# Fitting a nanobody to a PPC domain

The target, a PPC domain-containing protein from the TACK group, poses a problem of mixed chemistry. Lysines and glutamates lie among hydrophobic side chains, and an exposed strand offers backbone hydrogen bonds. A binder has to cover the greasy parts without stranding a charge away from water.

Target sequence: MRFLESKLGRTFLVRLEHESDLLNSIKKIAEERGIQTAQFFAIGAVKKAAFSFYDQRAKKYIQEEVRGELELLSCLGNISKMEGKTIVHAHVALSDSRGKFYGGHLTEGTVVFAGEVSMTELMGPSLERKFDEVTGLNLFDL

Starting nanobody: QVQLQESGGGLVQPGGSLRLSCAASGTLSRYDSVGWYRQAPGKERELVASIEELGIEIYAESVEGRFTISRDNVKNTLYLQMNSLKPEDTAMYYCRDSETDSWGQGTQVTVSS

In silico complex, binder last:
């Protein structure tokens, strides 16, 4: 097991803009505040969700899209860096009016109806990501 | 801002293949998404396939196993290899670079039975 110790820094409570993209909005929060490393969660409602499942054998994502009114039960994730760029990694859980659950890896295309984000900056060395050949994913470089 | 130009569309029979190309006037994003989207008449634009985070591939469920995205960083070109084409693949296909929010003009793909 590899680890990085960190301390809590600034905490931001953010109301997202109506009809904004969830992934891109989270990225903008981090970029506009100069956040290098963070943890965050979001709740709310969306008009459309886009999320993916990682095929571990093929090492690629398969994206699904669900249109309509969905509750954003959770959006959990972190902010890290890769070669100077901000990386948002998040998973979402959503439900429809009949209680059916959806979710997966958050991708671009999730359209916010109402969204509230809590983002906490983590102080210390910047957390970088690096390509991992075993998984085919960009993981924490620890 | 990157200028994008698609090519390689055309008319093809069901079961056929096409290869789309997207030439970029500048460096395509290596970290944000670069990819292909399509729009059929009367429908909303939808993802077909994209590459992000230095090579992570994402495919729409409807094209998984039939289409392959790739890029040539030397030529600054994004490709979409489309195999086993179906009439429902008929659409205008667009190239996009998410970092610059740039879209191409599109190339028509028509799969006629």
């Amino acid at each position: 097991m590899r680890f990085l110790e960190s301390k809590l820094g600034r905490t931001f409570l953010v109301r997202l803009e109506h009809e904004s993209d969830l992934l891109n909005s989270i990225k903008k929060i981090a970029e506009e505040r100069g956040i290098q490393t963070a943890q965050f969660f979001a709740i709310g409602a969306v008009k459309k969700a886009a999320f993916s499942f990682y095929d571990q054998r093929a090492k690629k994502y398969i994206q699904e899209e669900v249109r309509g009114e969905l509750e954003l039960l959770s959006c959990l994730g972190n902010i890290s860096k890769m070669e100077g760029k901000t990386i948002v990694h998040a998973h979402v859980a959503l439900s429809d009016s009949r209680g059916k659950f959806y979710g997966g890896h958050l991708t671009e295309g999730t359209v916010v109806f109402a969204g509230e984000v809590s983002m906490t900056e983590l102080m210390g060395p910047s957390l970088e990501r690096k390509f991992d050949e075993v998984t085919g994913l960009n993981l924490f470089d620890l | 801002q990157v200028q994008l130009q698609e090519s390689g569309g055309g008319l093809v029979q069901p079961g056929g293949s096409l290869r789309l190309s997207c030439a970029a006037s500048g460096t395509l994003s290596r970290y944000d998404s670069v990819g292909w989207y399509r729009q059929a008449p009367g429908k909303e634009r939808e993802l077909v396939a994209s590459i992000e985070e230095l090579g992570i591939e994402i495919y729409a469920e409807s094209v998984e196993g039939r289409f392959t995205i790739s890029r040539d960083n030397v030529k600054n070109t994004l490709y979409l290899q489309m195999n086993s084409l179906k009439p429902e693949d008929t659409a205008m296909y667009y190239c996009r670079d998410s970092e610059t929010d740039s879209w191409g003009q599109g190339t028509q793909v028509t799969v006629s039975s």

All structures and outcomes here are computed, by comparing predicted interfaces, and none is measured. Numbering runs sequentially along each chain and follows no antibody scheme. Every edit is made in the binder, on the current lead.

## The CDR2 strand

At the start, binder Glu57, Tyr59 and Glu61 pair their backbones with target Tyr61 and Gln63. Binder Tyr59 also rests against target Lys60, while CDR3's Arg96 forms a salt bridge with target Glu108.

The first step changes aspartate 32 to phenylalanine, glutamate 57 to phenylalanine and tyrosine 59 to tryptophan. The variant ranks far worse. Two bulky rings may crowd the paired strand, but the model finds no reliable placement from which to judge.

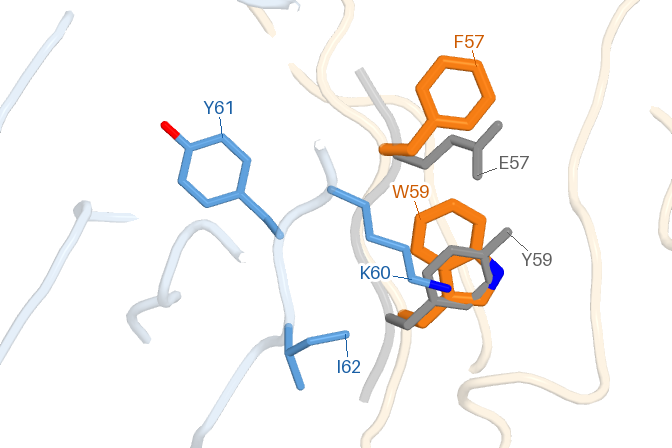
Tyrosine 59 to tryptophan and glutamate 57 to phenylalanine, with old side chains gray, new ones orange, and target Lys60, Tyr61 and Ile62 blue. Throughout, dashed lines are the polar contacts of just the one model drawn; the text follows the consensus of the predictions, so the two can differ.

Changing tyrosine 31 to isoleucine, tyrosine 59 to threonine and serine 98 to leucine leaves the ranking about level, and the starting design stays. Thr59 keeps the backbone pairing but gives up target Lys60, and Ile31 lets go of target Glu83 and Lys85. Gains elsewhere may compensate, including a salt bridge from binder Asp32 to target Lys85.

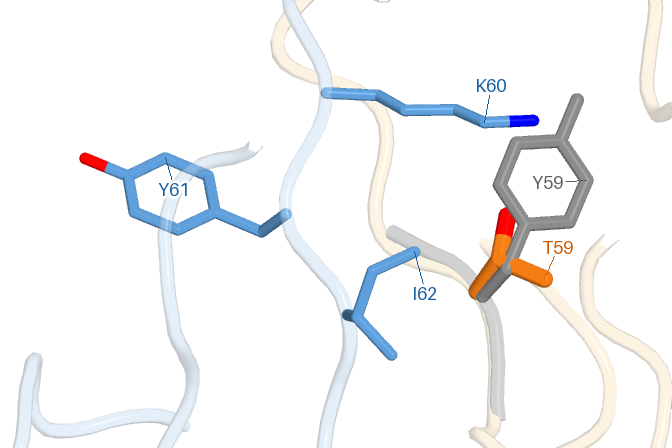
Tyrosine 59 to threonine, beside target Lys60, Tyr61 and Ile62.

Tyrosine 59 to arginine, arginine 96 to leucine and serine 98 to isoleucine give a far poorer predicted binder. Its position is uncertain, but leucine cannot bridge to target Glu108, and Arg59 would bring positive charge near target Lys60.

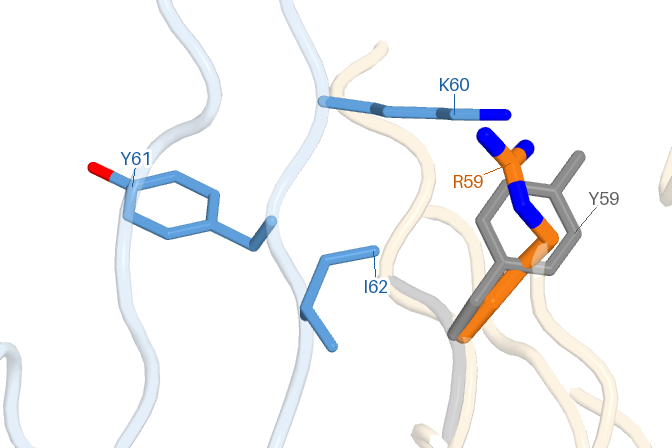
Tyrosine 59 to arginine, laid onto the earlier pose near target Lys60, Tyr61 and Ile62.

The next step combines isoleucine 56 to threonine, glutamate 57 to serine and tyrosine 59 to arginine. By the model, it is far less likely to bind. No dependable pose emerges. Charge repulsion is again plausible, and threonine offers less hydrophobic surface to target Tyr61 than isoleucine does.

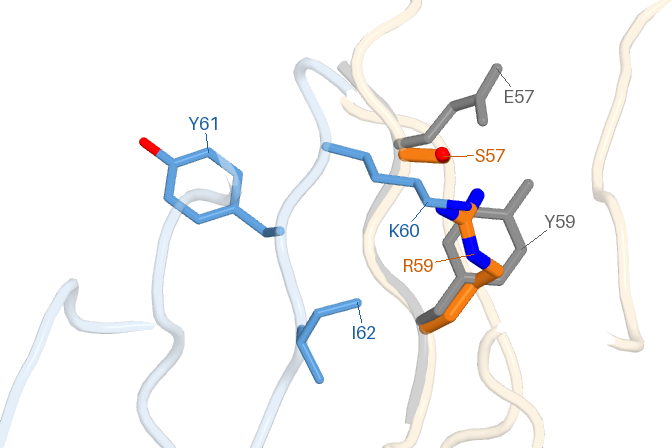
Tyrosine 59 to arginine and glutamate 57 to serine, overlaid on the earlier pose by target Lys60, Tyr61 and Ile62.

## The Met82 patch and the neighboring strand

With tyrosine 31 to phenylalanine, glutamate 53 to aspartate and isoleucine 56 to methionine, the design ranks better, and all three edits enter the current lead. Phe31 gives up a hydrogen bond to target Glu83 but now lies against Met82 as well as Glu83 and Lys85. Flexible Met56 keeps target Tyr61 and reaches Leu137, while Asp53 preserves a backbone hydrogen bond to target Asn138. Broader hydrophobic contact may explain the gain, though no edit is tested alone.

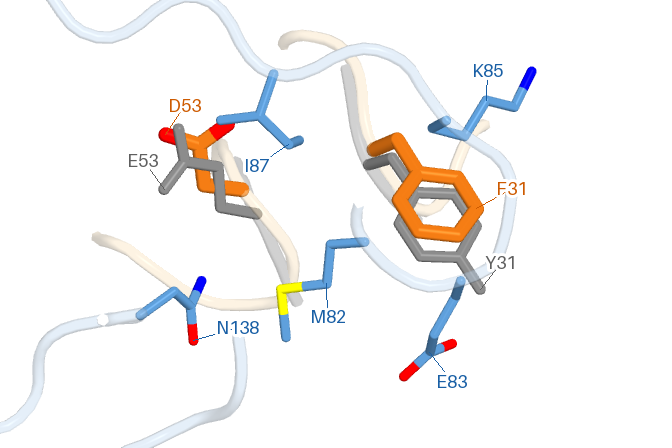
Tyrosine 31 to phenylalanine and glutamate 53 to aspartate, with target Met82, Glu83, Lys85 and Asn138.

Aspartate 53 to lysine, leucine 54 to isoleucine and tyrosine 59 to asparagine together rank far worse. The charge reversal at 53 comes with loss of the bond to target Asn138, and Ile54 leaves target Met82 and Glu83 for Phe131. Asn59 keeps only the backbone pairing, and binder Met56 loses target Leu137, suggesting a displaced loop.

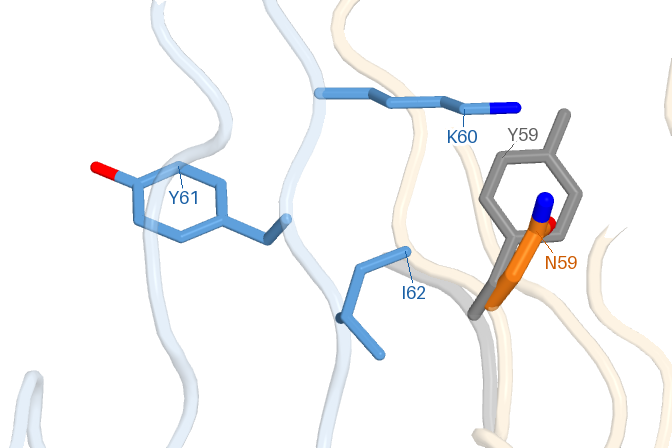
Tyrosine 59 to asparagine, next to target Lys60, Tyr61 and Ile62.

A step making leucine 54 to valine, glutamate 57 to tryptophan and arginine 96 to histidine yields a much poorer predicted binder. Two salt bridges disappear: binder Glu57 to target Lys60, and binder Arg96 to target Glu108. The shorter Val54 also misses target Met82 and Glu83. A new hydrogen bond from binder Ser98 to target Glu108 seems too little to repay this.

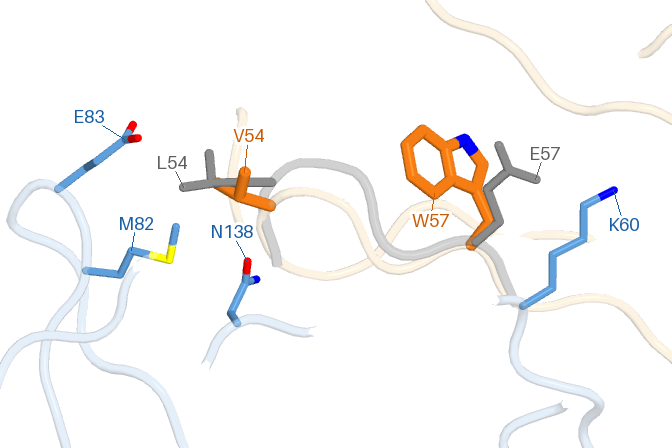
Glutamate 57 to tryptophan and leucine 54 to valine, with target Lys60, Met82, Glu83 and Asn138.

Phenylalanine 31 to valine, isoleucine 58 to valine and tyrosine 59 to arginine make binding far less likely, by the model. The complex cannot be placed with confidence. Valine lacks the reach of the ring that covered target Met82, Glu83 and Lys85, and Arg59 is again a suspect.

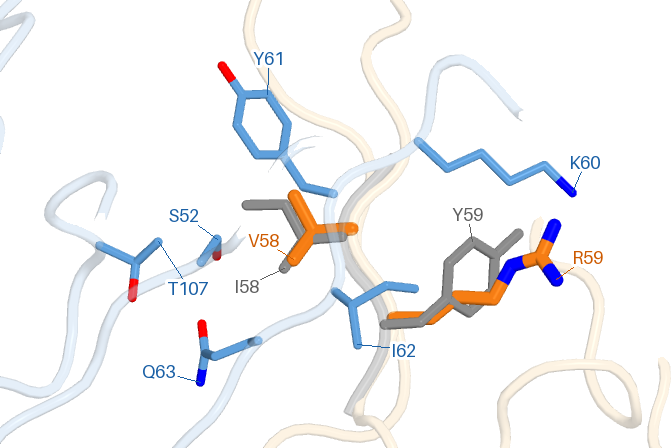
Tyrosine 59 to arginine and isoleucine 58 to valine, near target Lys60, Tyr61 and Thr107.

The combination of arginine 30 to tryptophan, leucine 54 to asparagine and isoleucine 58 to aspartate ranks far worse. Without a trustworthy pose, the causes are guesses: tryptophan cannot keep Arg30's salt bridge to target Glu83, and aspartate would put a charge where isoleucine meets the ring of target Tyr61.

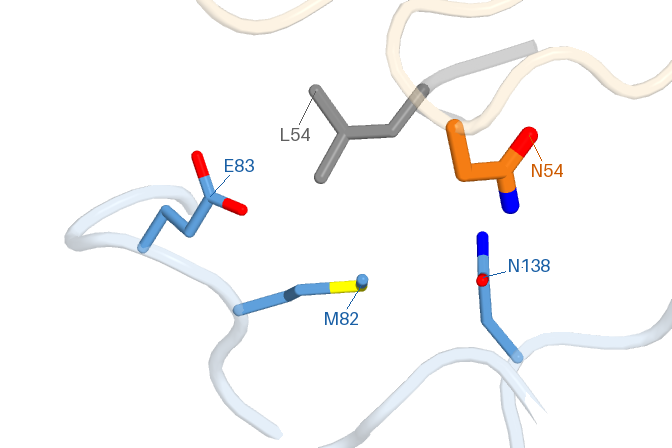
Leucine 54 to asparagine, laid onto the earlier pose beside target Met82, Glu83 and Asn138.

## The charged rim at Lys85 and Glu108

Tyrosine 59 to glutamine, serine 98 to threonine and glutamate 99 to leucine produce a poorer predicted binder. Gln59 holds the strand pairing without touching target Lys60, and Thr98, like serine, only grazes target Glu108. Leu99 forfeits a salt bridge to target Lys85, a plausible cost because it makes no lasting contact in return.

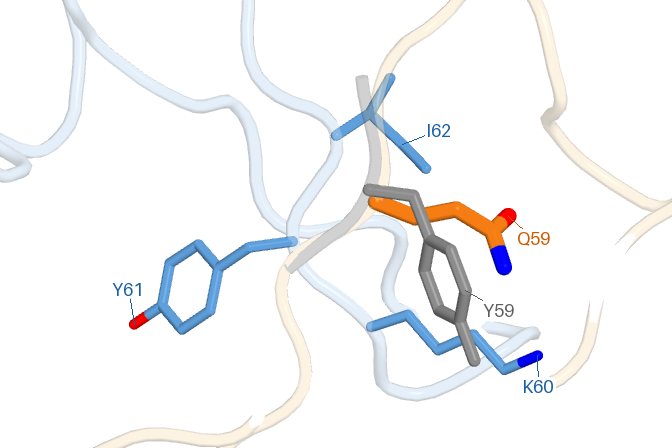
Tyrosine 59 to glutamine, alongside target Lys60, Tyr61 and Ile62.

After arginine 30 to valine, phenylalanine 31 to aspartate and leucine 54 to threonine, the design ranks about the same, and the current lead stays. Salt bridges to target Glu83, Lys27 and Lys85 vanish, and Asp31 swaps ring packing for a backbone hydrogen bond to target Lys85. Thr54, however, nestles against target Met82 and Ile87 and hydrogen-bonds to Asn138. Its mix of methyl and hydroxyl may offset the losses.

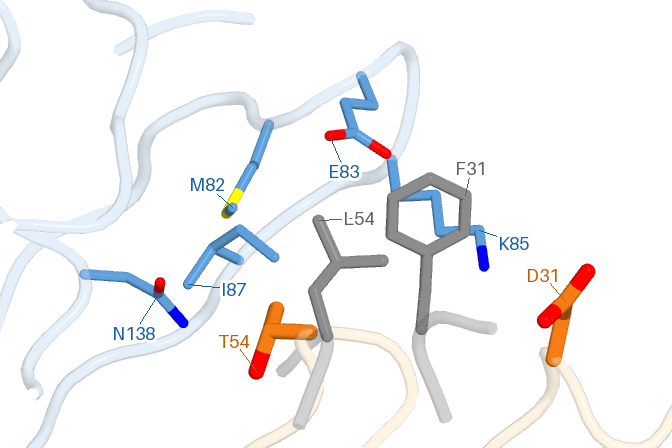
Leucine 54 to threonine and phenylalanine 31 to aspartate, with target Met82, Lys85, Ile87 and Asn138.

Serine 33 to tyrosine, methionine 56 to leucine and serine 98 to aspartate leave the design far less likely to bind, by the model. The docking is unresolved. Both serines sit close to target Glu108, where a large ring might crowd and an acid might be repelled. Branched leucine may also fit target Tyr61 and Leu137 less well than methionine.

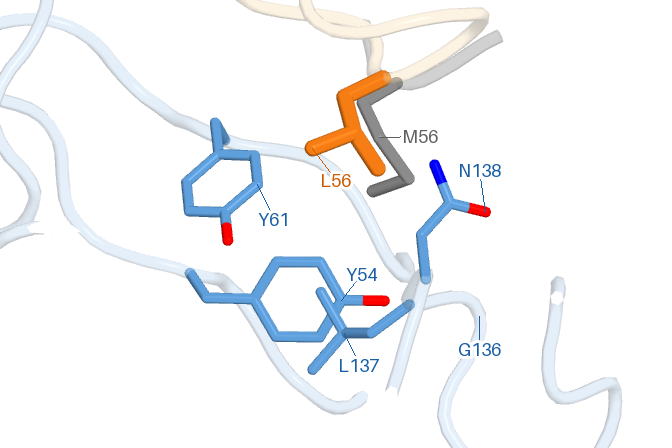
Methionine 56 to leucine, among target Tyr54, Tyr61 and Leu137.

## Asn138 and the helix around Lys27

Phenylalanine 31 to methionine, leucine 54 to aspartate and serine 98 to aspartate rank worse. Asp54 hydrogen-bonds to target Asn138, and binder Asp53 trades that residue for a salt bridge to target Lys27. But Met31 only brushes target Lys85, Asp98 presses its charge against target Glu108, and binder Glu61 loses its backbone pairing with target Gln63. These costs probably outweigh the new bonds.

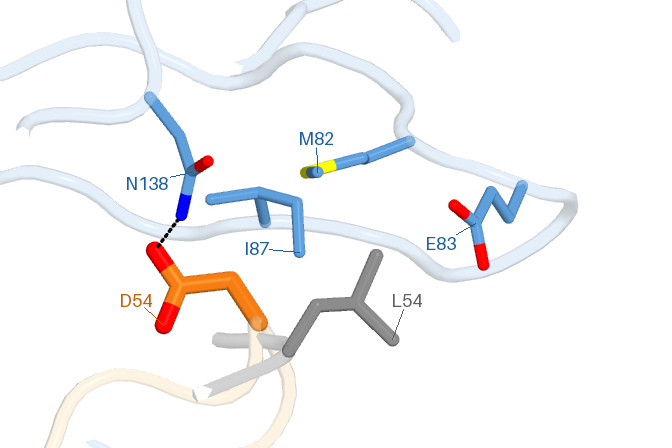
Leucine 54 to aspartate, facing target Met82, Ile87 and Asn138.

Next come phenylalanine 31 to arginine, leucine 54 to lysine and arginine 96 to serine, which make a far poorer predicted binder. No convincing arrangement appears. Two positive charges would land near target Lys85 and Met82, while serine cannot replace the salt bridge to target Glu108.

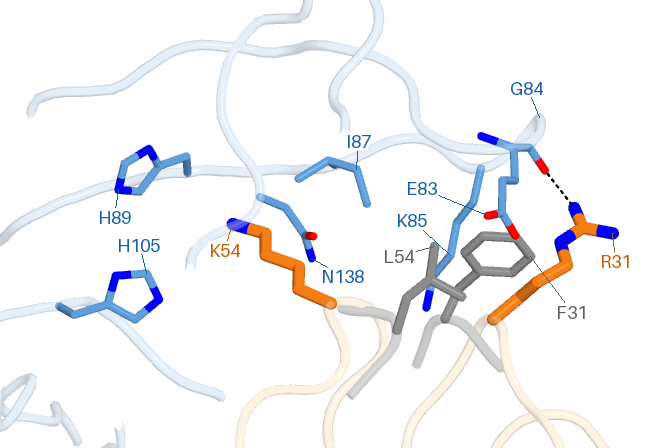
Phenylalanine 31 to arginine and leucine 54 to lysine, near target Glu83, Lys85 and Asn138.

Aspartate 32 to tyrosine, leucine 54 to aspartate and isoleucine 58 to valine give a better predicted binder, which becomes the current lead. Tyr32 exchanges a salt bridge with target Lys27 for packing against Asn24 and Lys27, plus a hydrogen bond to target Glu31. Binder Asp53 takes over that bridge, and Asp54 again bonds to target Asn138. Val58 touches target Tyr61 and Thr107, and binder Ser33 gains a hydrogen bond to target Glu108, although binder Arg30 and Phe31 release target Glu83. Asp54 and Val58 each occur in poorer variants too, so the credit belongs to the combination.

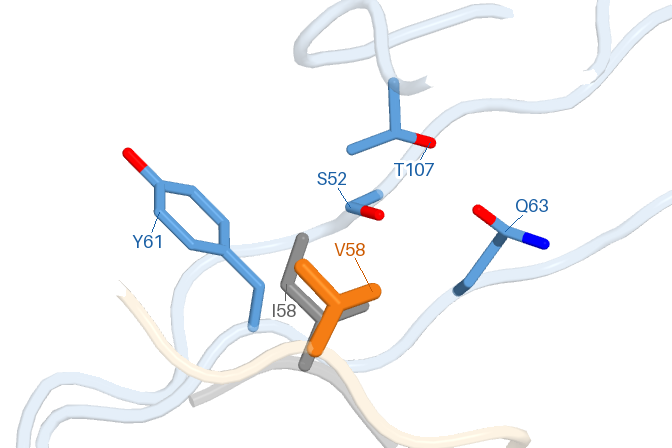
Isoleucine 58 to valine, beside target Tyr61 and Thr107.

With tyrosine 32 to lysine, aspartate 54 to proline and methionine 56 to serine, the design ranks far worse. Lys32 manages only a hydrogen bond to target Asn24. Pro54 touches target Met82 and keeps a backbone bond to Asn138, but has no polar side chain to offer it. Ser56 retains target Tyr61 and loses Tyr54. Renewed contacts with target Glu83 apparently fail to compensate.

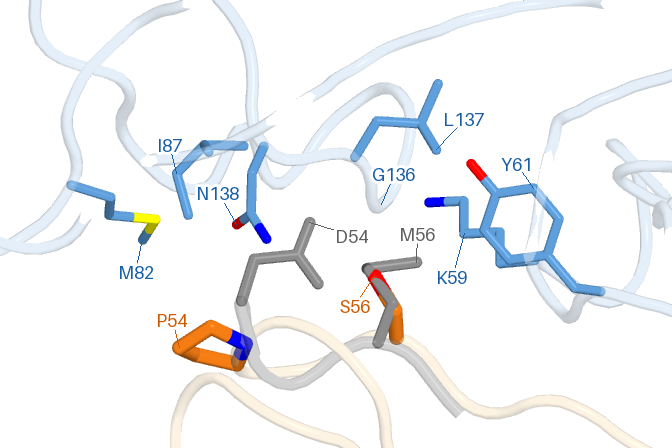
Aspartate 54 to proline and methionine 56 to serine, with target Tyr61, Met82 and Asn138.

## What this target wants

The best design carries Phe31, Tyr32, Asp53, Asp54, Met56 and Val58. It ranks better than the start, and its interface is predicted with confidence.

Final nanobody: QVQLQESGGGLVQPGGSLRLSCAASGTLSRFYSVGWYRQAPGKERELVASIEDDGMEVYAESVEGRFTISRDNVKNTLYLQMNSLKPEDTAMYYCRDSETDSWGQGTQVTVSS

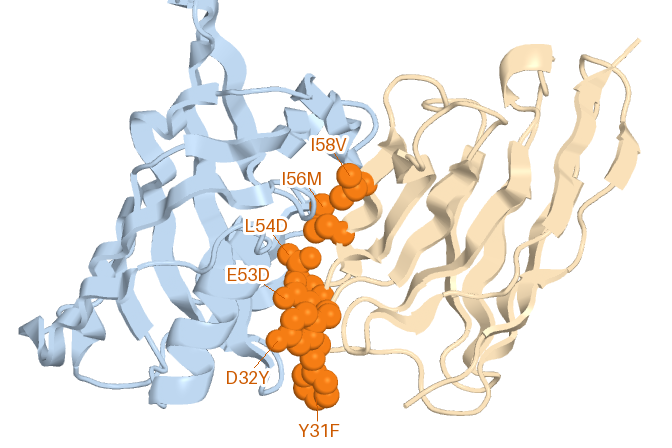
The whole final complex, with the target pale blue, the binder pale orange and side chains that differ from the start as orange spheres.

The predictions favor keeping binder positions 57, 59 and 61 paired with the target strand at Tyr61 and Gln63, with hydrophobic side chains at 56 and 58 against that tyrosine. Position 59 does well with tyrosine, and threonine appears tolerable. In CDR1, they favor aromatic rings at 31, against target Lys85, and at 32, against the helix. Aspartate suits 53 near target Lys27, and a small hydrogen-bonding residue at 54 can engage target Asn138. Around target Glu108, the preference is for Arg96 and serines at 33 and 98.

Because edits come in groups, the cautions are provisional. The predictions disfavor positive charge at binder positions 31, 32, 53, 54 and 59, acids at 58 and 98, and any replacement tried for Glu57 or Arg96.